Q: The target is an MPN domain-containing protein from Comamonadaceae, possibly a single domain of it: MTTFASPLFVCEDAGVYRVATAEEVRGSAIALLAGDLNEQPVMNSPHKVKDFLRLHIGDLPHEVFSVLFLDPHNRMLAYEQMFRGSLSQTMVYPREVAKRALELNADSVIFTHNHPGGSTKPSQADIRLTNTLRDALNLVGVTVRDHIIVTRGLTCSMAEEGLM

The starting design is a 92-residue minibinder: GSSPSEEPIGEESDELFLMVVAAVKNPDNEKFYSEDNLERFKKELKEADSEDLELLLLVLEYAEKRGGSSESFKRFMESLKEAIKEILRERQ

Where do they meet?

A: The target offers a nonpolar patch, including Pro94, Ala98, Ala136 and Leu139, bordered by the charged Arg95, Lys99 and Asp135. The binder covers it with helices 1 and 3. All structures and outcomes here are computed, and none is confirmed by experiment. Each variant is built on and compared with the reference, the best design so far.

Q: Would Ala22Glu be expected to raise or lower binding relative to the start?

A: Raise it, most likely, so this variant becomes the reference. Neither residue at this helix 1 position keeps steady contact with the target. Binder Ser13 gains packing against target Arg95, but the contacts offer no direct explanation for the predicted gain.

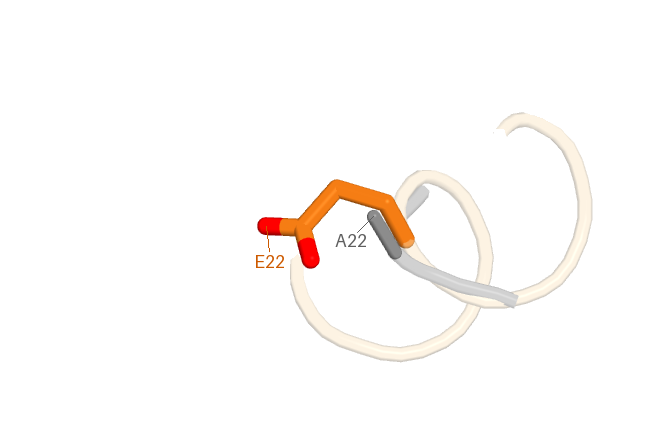
Ala22Glu, with the old side chain gray and the new one orange; target residues, blue in close-ups, are too distant to appear here. Dashes in these pictures mark polar contacts in a single prediction; a bond that most other predictions lack is treated as absent in the text.

Q: Is Asp14Asn harmful or helpful to the complex?

A: Very harmful, by prediction. Asp14, on binder helix 1, rests against target Tyr93 and holds target Arg95 through a salt bridge and a hydrogen bond to its backbone. Asparagine keeps the packing and hydrogen bond, but the salt bridge goes and the binder shifts. Since the side chains are similar in size, the charge probably matters.

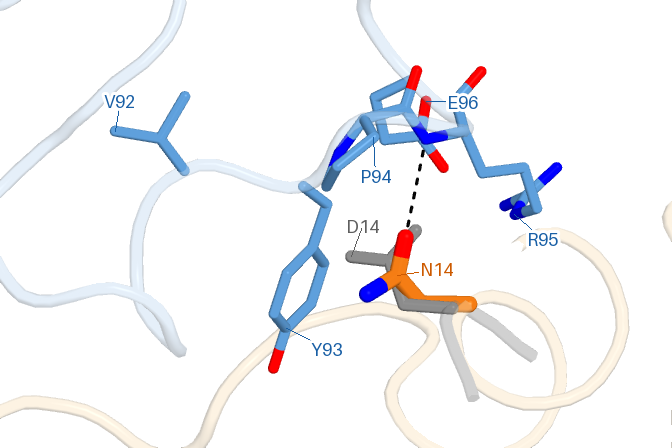
Asp14Asn beside target Tyr93, Pro94 and Arg95.

Q: Tell me if Val20Ile with Lys25Ile compromises binding.

A: Yes, predicted binding is severely compromised. On binder helix 1, Val20 only grazes target Leu139, while Lys25 forms a salt bridge with target Asp135. The variant cannot be placed reliably, so its contacts are unknown. Isoleucine's inability to pair with a charge is a plausible cause, though neither mutation is isolated.

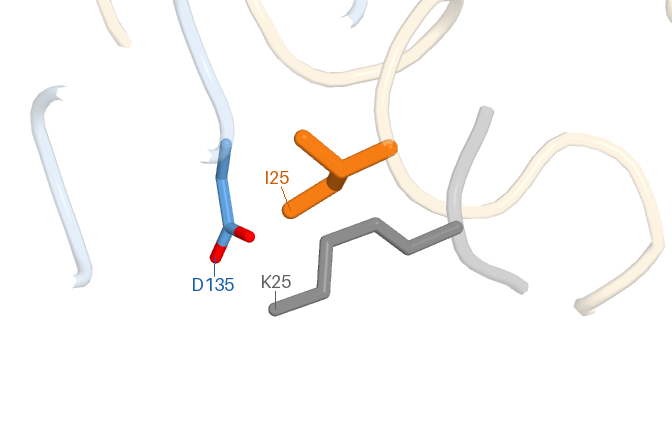
Lys25Ile near target Asp135, with the variant overlaid on the reference pose.

Q: Any binding benefit from Phe17Tyr with Lys25Arg?

A: None. The pair is a large predicted liability. In the reference, Phe17 on binder helix 1 nestles among target Pro94, Arg95, Ala98 and Ala136, and binder Lys25 pairs with target Asp135. Although the mutations preserve an aromatic ring and a positive charge, no dependable arrangement emerges, so the contacts cannot say which is responsible.

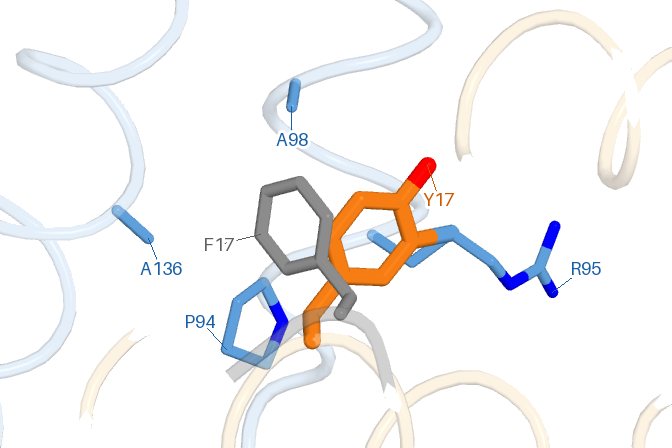
Phe17Tyr among target Pro94, Arg95, Ala98 and Ala136.

Q: Can the variant with Glu11Gln and Leu18Trp out-bind the reference?

A: No, it is predicted to fall far short. On binder helix 1, Glu11 merely brushes target Tyr93, whereas Leu18 fits against target Pro94 and Thr132. Tryptophan may be too bulky there, but with two mutations and no trustworthy placement, that remains a guess.

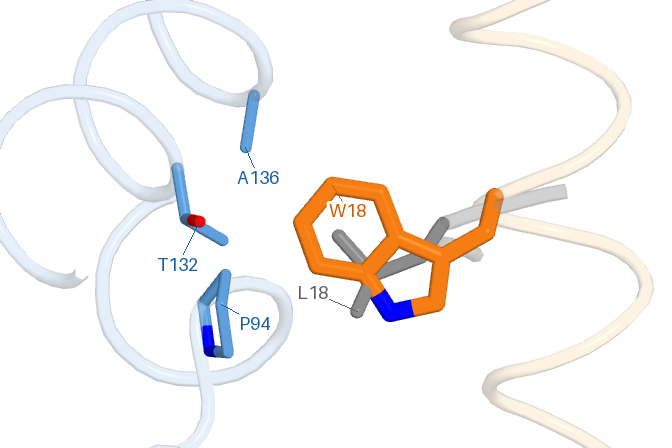
Leu18Trp near target Pro94, Thr132 and Ala136.

Q: Explain briefly how Arg66Asn changes binding.

A: It erodes predicted binding. Arg66, on binder helix 3, hydrogen-bonds to the backbone of target Asn138. Asparagine makes no lasting contact, probably because it is too short. Binder Phe17 also loses its packing against target Ala98.

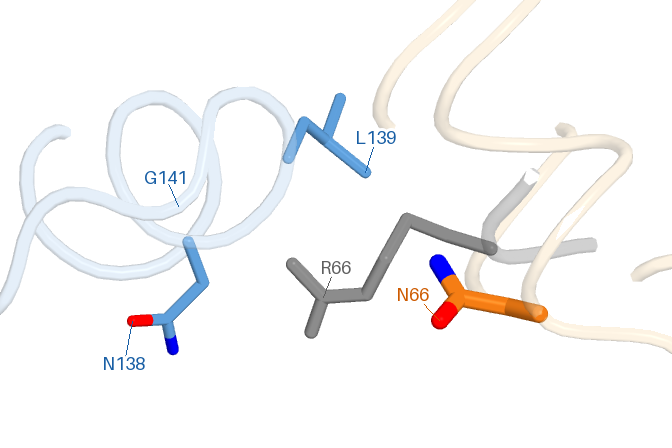
Arg66Asn near target Asn138, Leu139 and Gly141.

Q: Should Val24Leu raise or lower binding?

A: Lower it, most likely, and by a large predicted margin. Both side chains reach from binder helix 1 to target Leu139, but in the variant binder Asp14 loses its hydrogen bond to the backbone of target Arg95. Perhaps the longer leucine disturbs how the helix sits.

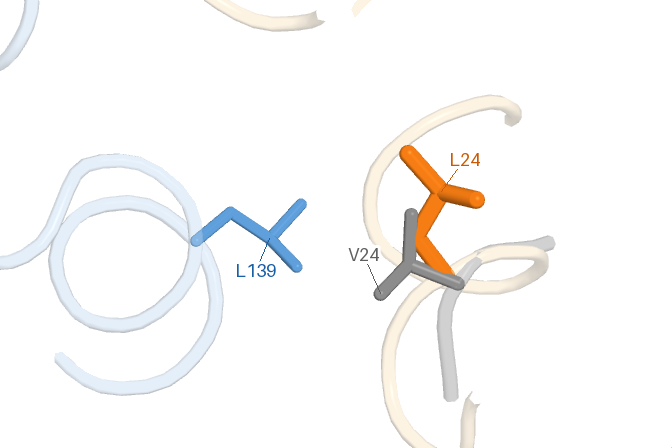
Val24Leu beside target Leu139.

Q: Is Ile9Trp with Lys25Leu helpful or harmful?

A: Strongly harmful in the prediction. Binder Ile9, in the loop before helix 1, has no steady target contact in the reference, while Lys25 has its salt bridge to target Asp135. The variant's placement is uncertain. As with Lys25Ile, losing that charge is a reasonable suspect, but the tryptophan could contribute.

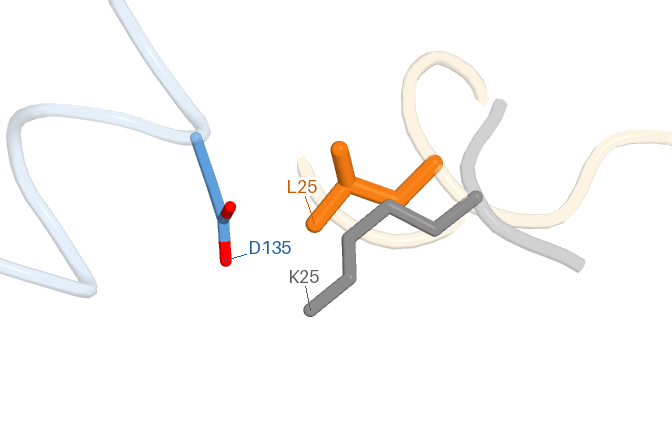
Lys25Leu near target Asp135, with the variant overlaid on the reference pose.

Q: Does Lys25Arg with Arg66Ser compromise binding?

A: Yes, modelled binding is weaker. Binder Arg25 keeps the salt bridge to target Asp135 but lacks lysine's packing there, and Ser66 loses the hydrogen bond to target Asn138. Binder Phe17 again parts from target Ala98. Gains elsewhere, including a salt bridge from binder Asp52 to target Lys99, do not compensate. The resemblance to Arg66Asn suggests that shortening residue 66 contributes.

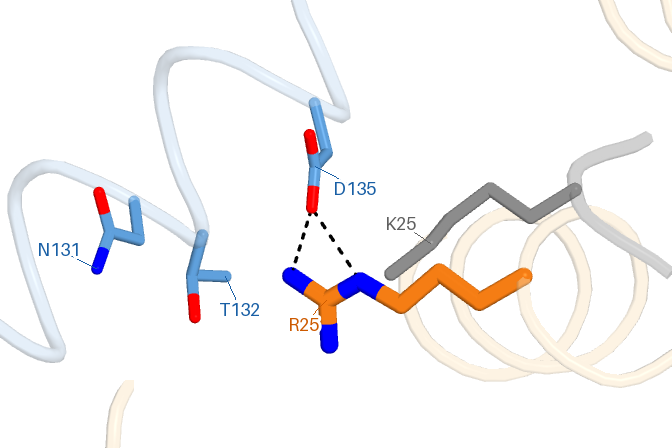
Lys25Arg near target Asn131, Thr132 and Asp135.

Q: Any benefit from Asp14Asn with Phe73Leu?

A: None; predicted binding drops sharply. Neither residue at position 73, on binder helix 4, keeps contact with the target. Binder Asn14 still leans on target Tyr93, but loses both the salt bridge and the hydrogen bond to target Arg95, and the binder moves. Asp14Asn alone is also very damaging, so it is the likely cause.

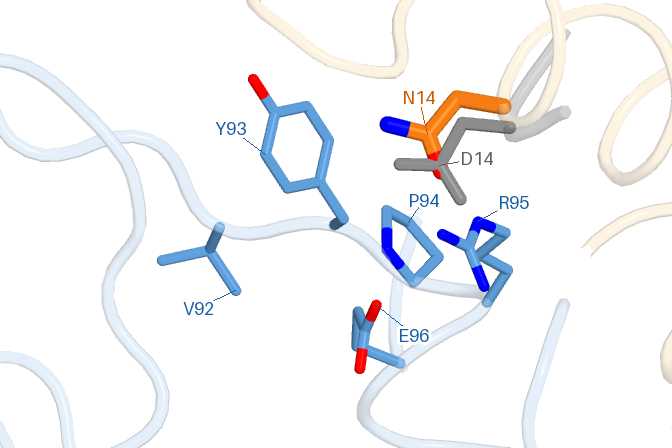
Asp14Asn near target Tyr93, Pro94 and Arg95.

Q: Can Glu11Lys with Phe17Tyr out-bind the reference?

A: Yes, it is predicted to, and both mutations join Ala22Glu in the reference. Binder residue 11 gives up its faint touch on target Tyr93. Binder Tyr17 no longer packs against target Pro94, but keeps Arg95, Ala98 and Ala136 and adds a hydrogen bond to the Ala136 backbone. That bond may help anchor the ring. Still, the same tyrosine fares badly alongside Lys25Arg, so the credit belongs to the pair.

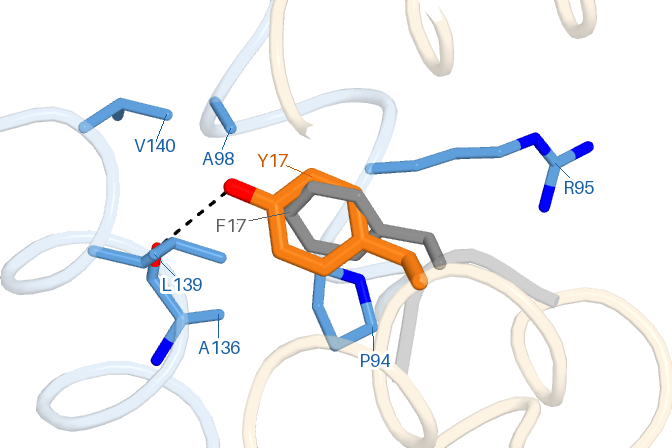
Phe17Tyr among target Pro94, Arg95, Ala98, Ala136 and Leu139.

Q: How does Gly10Arg change binding?

A: It erodes modelled binding. Gly10, in the binder's opening loop, makes a backbone-to-backbone hydrogen bond with target Val92. Arginine loses it and only skims target Arg95. The binder shifts, and its Ile9, which in the current reference rests on target Pro94 and Thr132, leaves both. Glycine's flexibility may be what lets the loop lie so close.

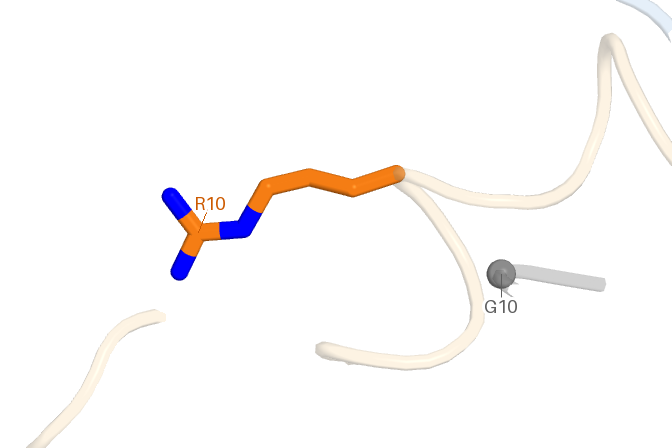
Gly10Arg, with the reference binder overlaid on the new pose and no target residue near enough to draw.

Q: Would Leu55Phe with Leu56Phe raise or lower binding?

A: Raise it, by prediction, so both enter the reference. On binder helix 3, Phe55 keeps leucine's contacts with target Arg95 and Lys99 and adds Ala98. Position 56, previously out of contact, now reaches target Arg95. Nearby contacts rearrange: binder Asp52 gains a salt bridge to target Lys99, and binder Tyr17 trades target Ala98 for Leu139. The larger rings probably cover this target helix more fully, though neither is tested alone.

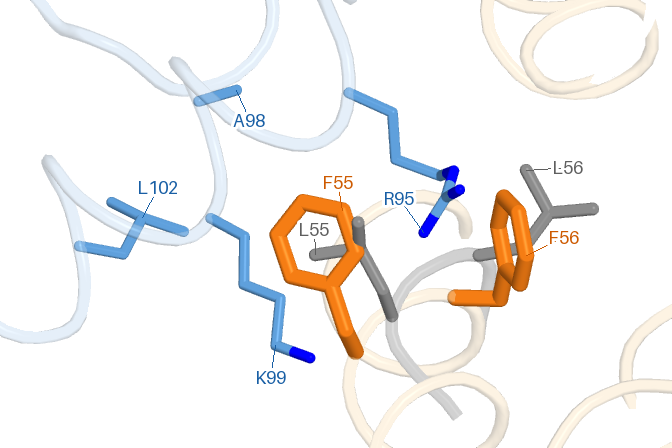
Leu55Phe and Leu56Phe near target Arg95, Ala98, Lys99 and Leu102.

Q: On this new reference, is Gly10Arg helpful or harmful?

A: Harmful, with a large predicted loss. Binder Arg10 just grazes target Tyr93, and the backbone hydrogen bonds from both binder Gly10 and Pro8 to target Val92 disappear. Binder Ile9 also lets go of target Pro94 and Leu129. The mutation appears to unseat this stretch of loop.

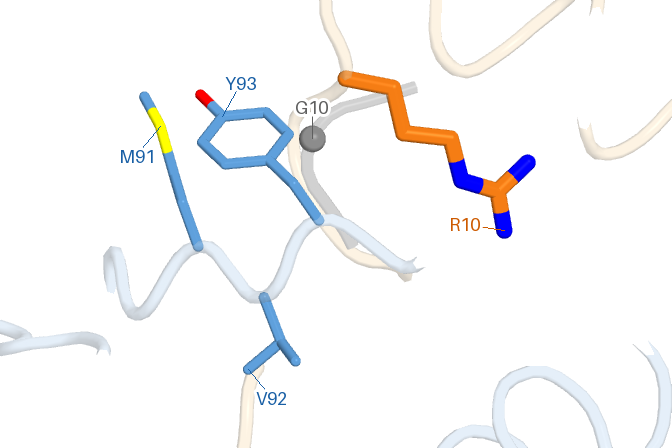
Gly10Arg near target Met91, Val92 and Tyr93.

Q: Tell me if Gly10Gln with Tyr17Gln compromises binding.

A: Yes, severely, according to the prediction. The binder gives up the glycine that bonds to target Val92 and the ring that lies against target Arg95, Ala136 and Leu139. Either loss could matter, but without a reliable placement the contacts cannot separate them.

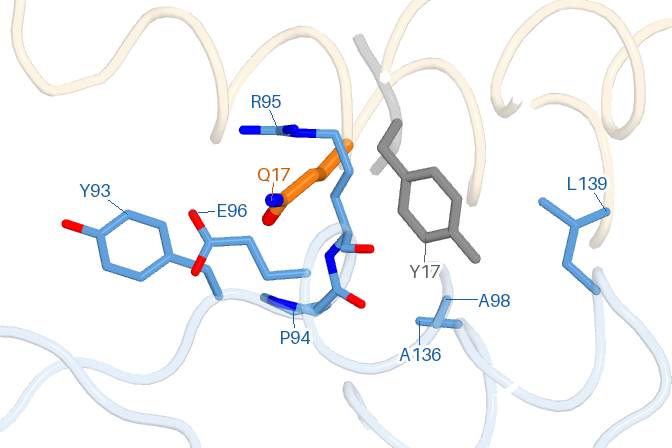
Tyr17Gln near target Arg95, Ala98, Ala136 and Leu139, with the variant overlaid on the reference pose.

Q: Which design is best overall?

A: The one carrying Glu11Lys, Phe17Tyr, Ala22Glu, Leu55Phe and Leu56Phe. It has a confidently modelled interface and is predicted to bind far better than the start: GSSPSEEPIGKESDELYLMVVEAVKNPDNEKFYSEDNLERFKKELKEADSEDLEFFLLVLEYAEKRGGSSESFKRFMESLKEAIKEILRERQ

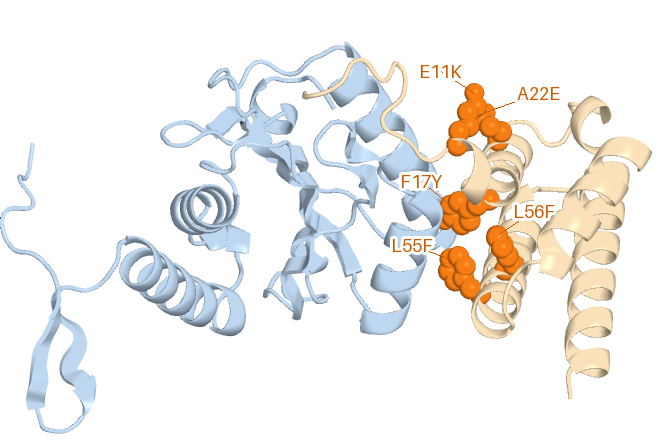
The final complex, with the target pale blue, the binder pale orange and the side chains that differ from the start as orange spheres.

Q: What does this target want from a binder?

A: The predictions favor a nonpolar centre flanked by complementary charges. The binder's aromatic Tyr17, Phe55 and Phe56 gather around target Arg95, while its Leu18 covers target Pro94 and its compact Val21 and Val24 meet target Leu139. Binder Asp14 pairs with target Arg95, and binder Lys25 with target Asp135. At the edges, a long binder Arg66 reaches the target backbone at Asn138, and binder Gly10 lies against target Val92. The predictions argue against neutralizing position 14, enlarging 24, shortening 66 or replacing Gly10. More tentatively, since these changes come only in pairs, they also disfavor replacing Lys25, adding bulk at 18 and removing the ring at 17.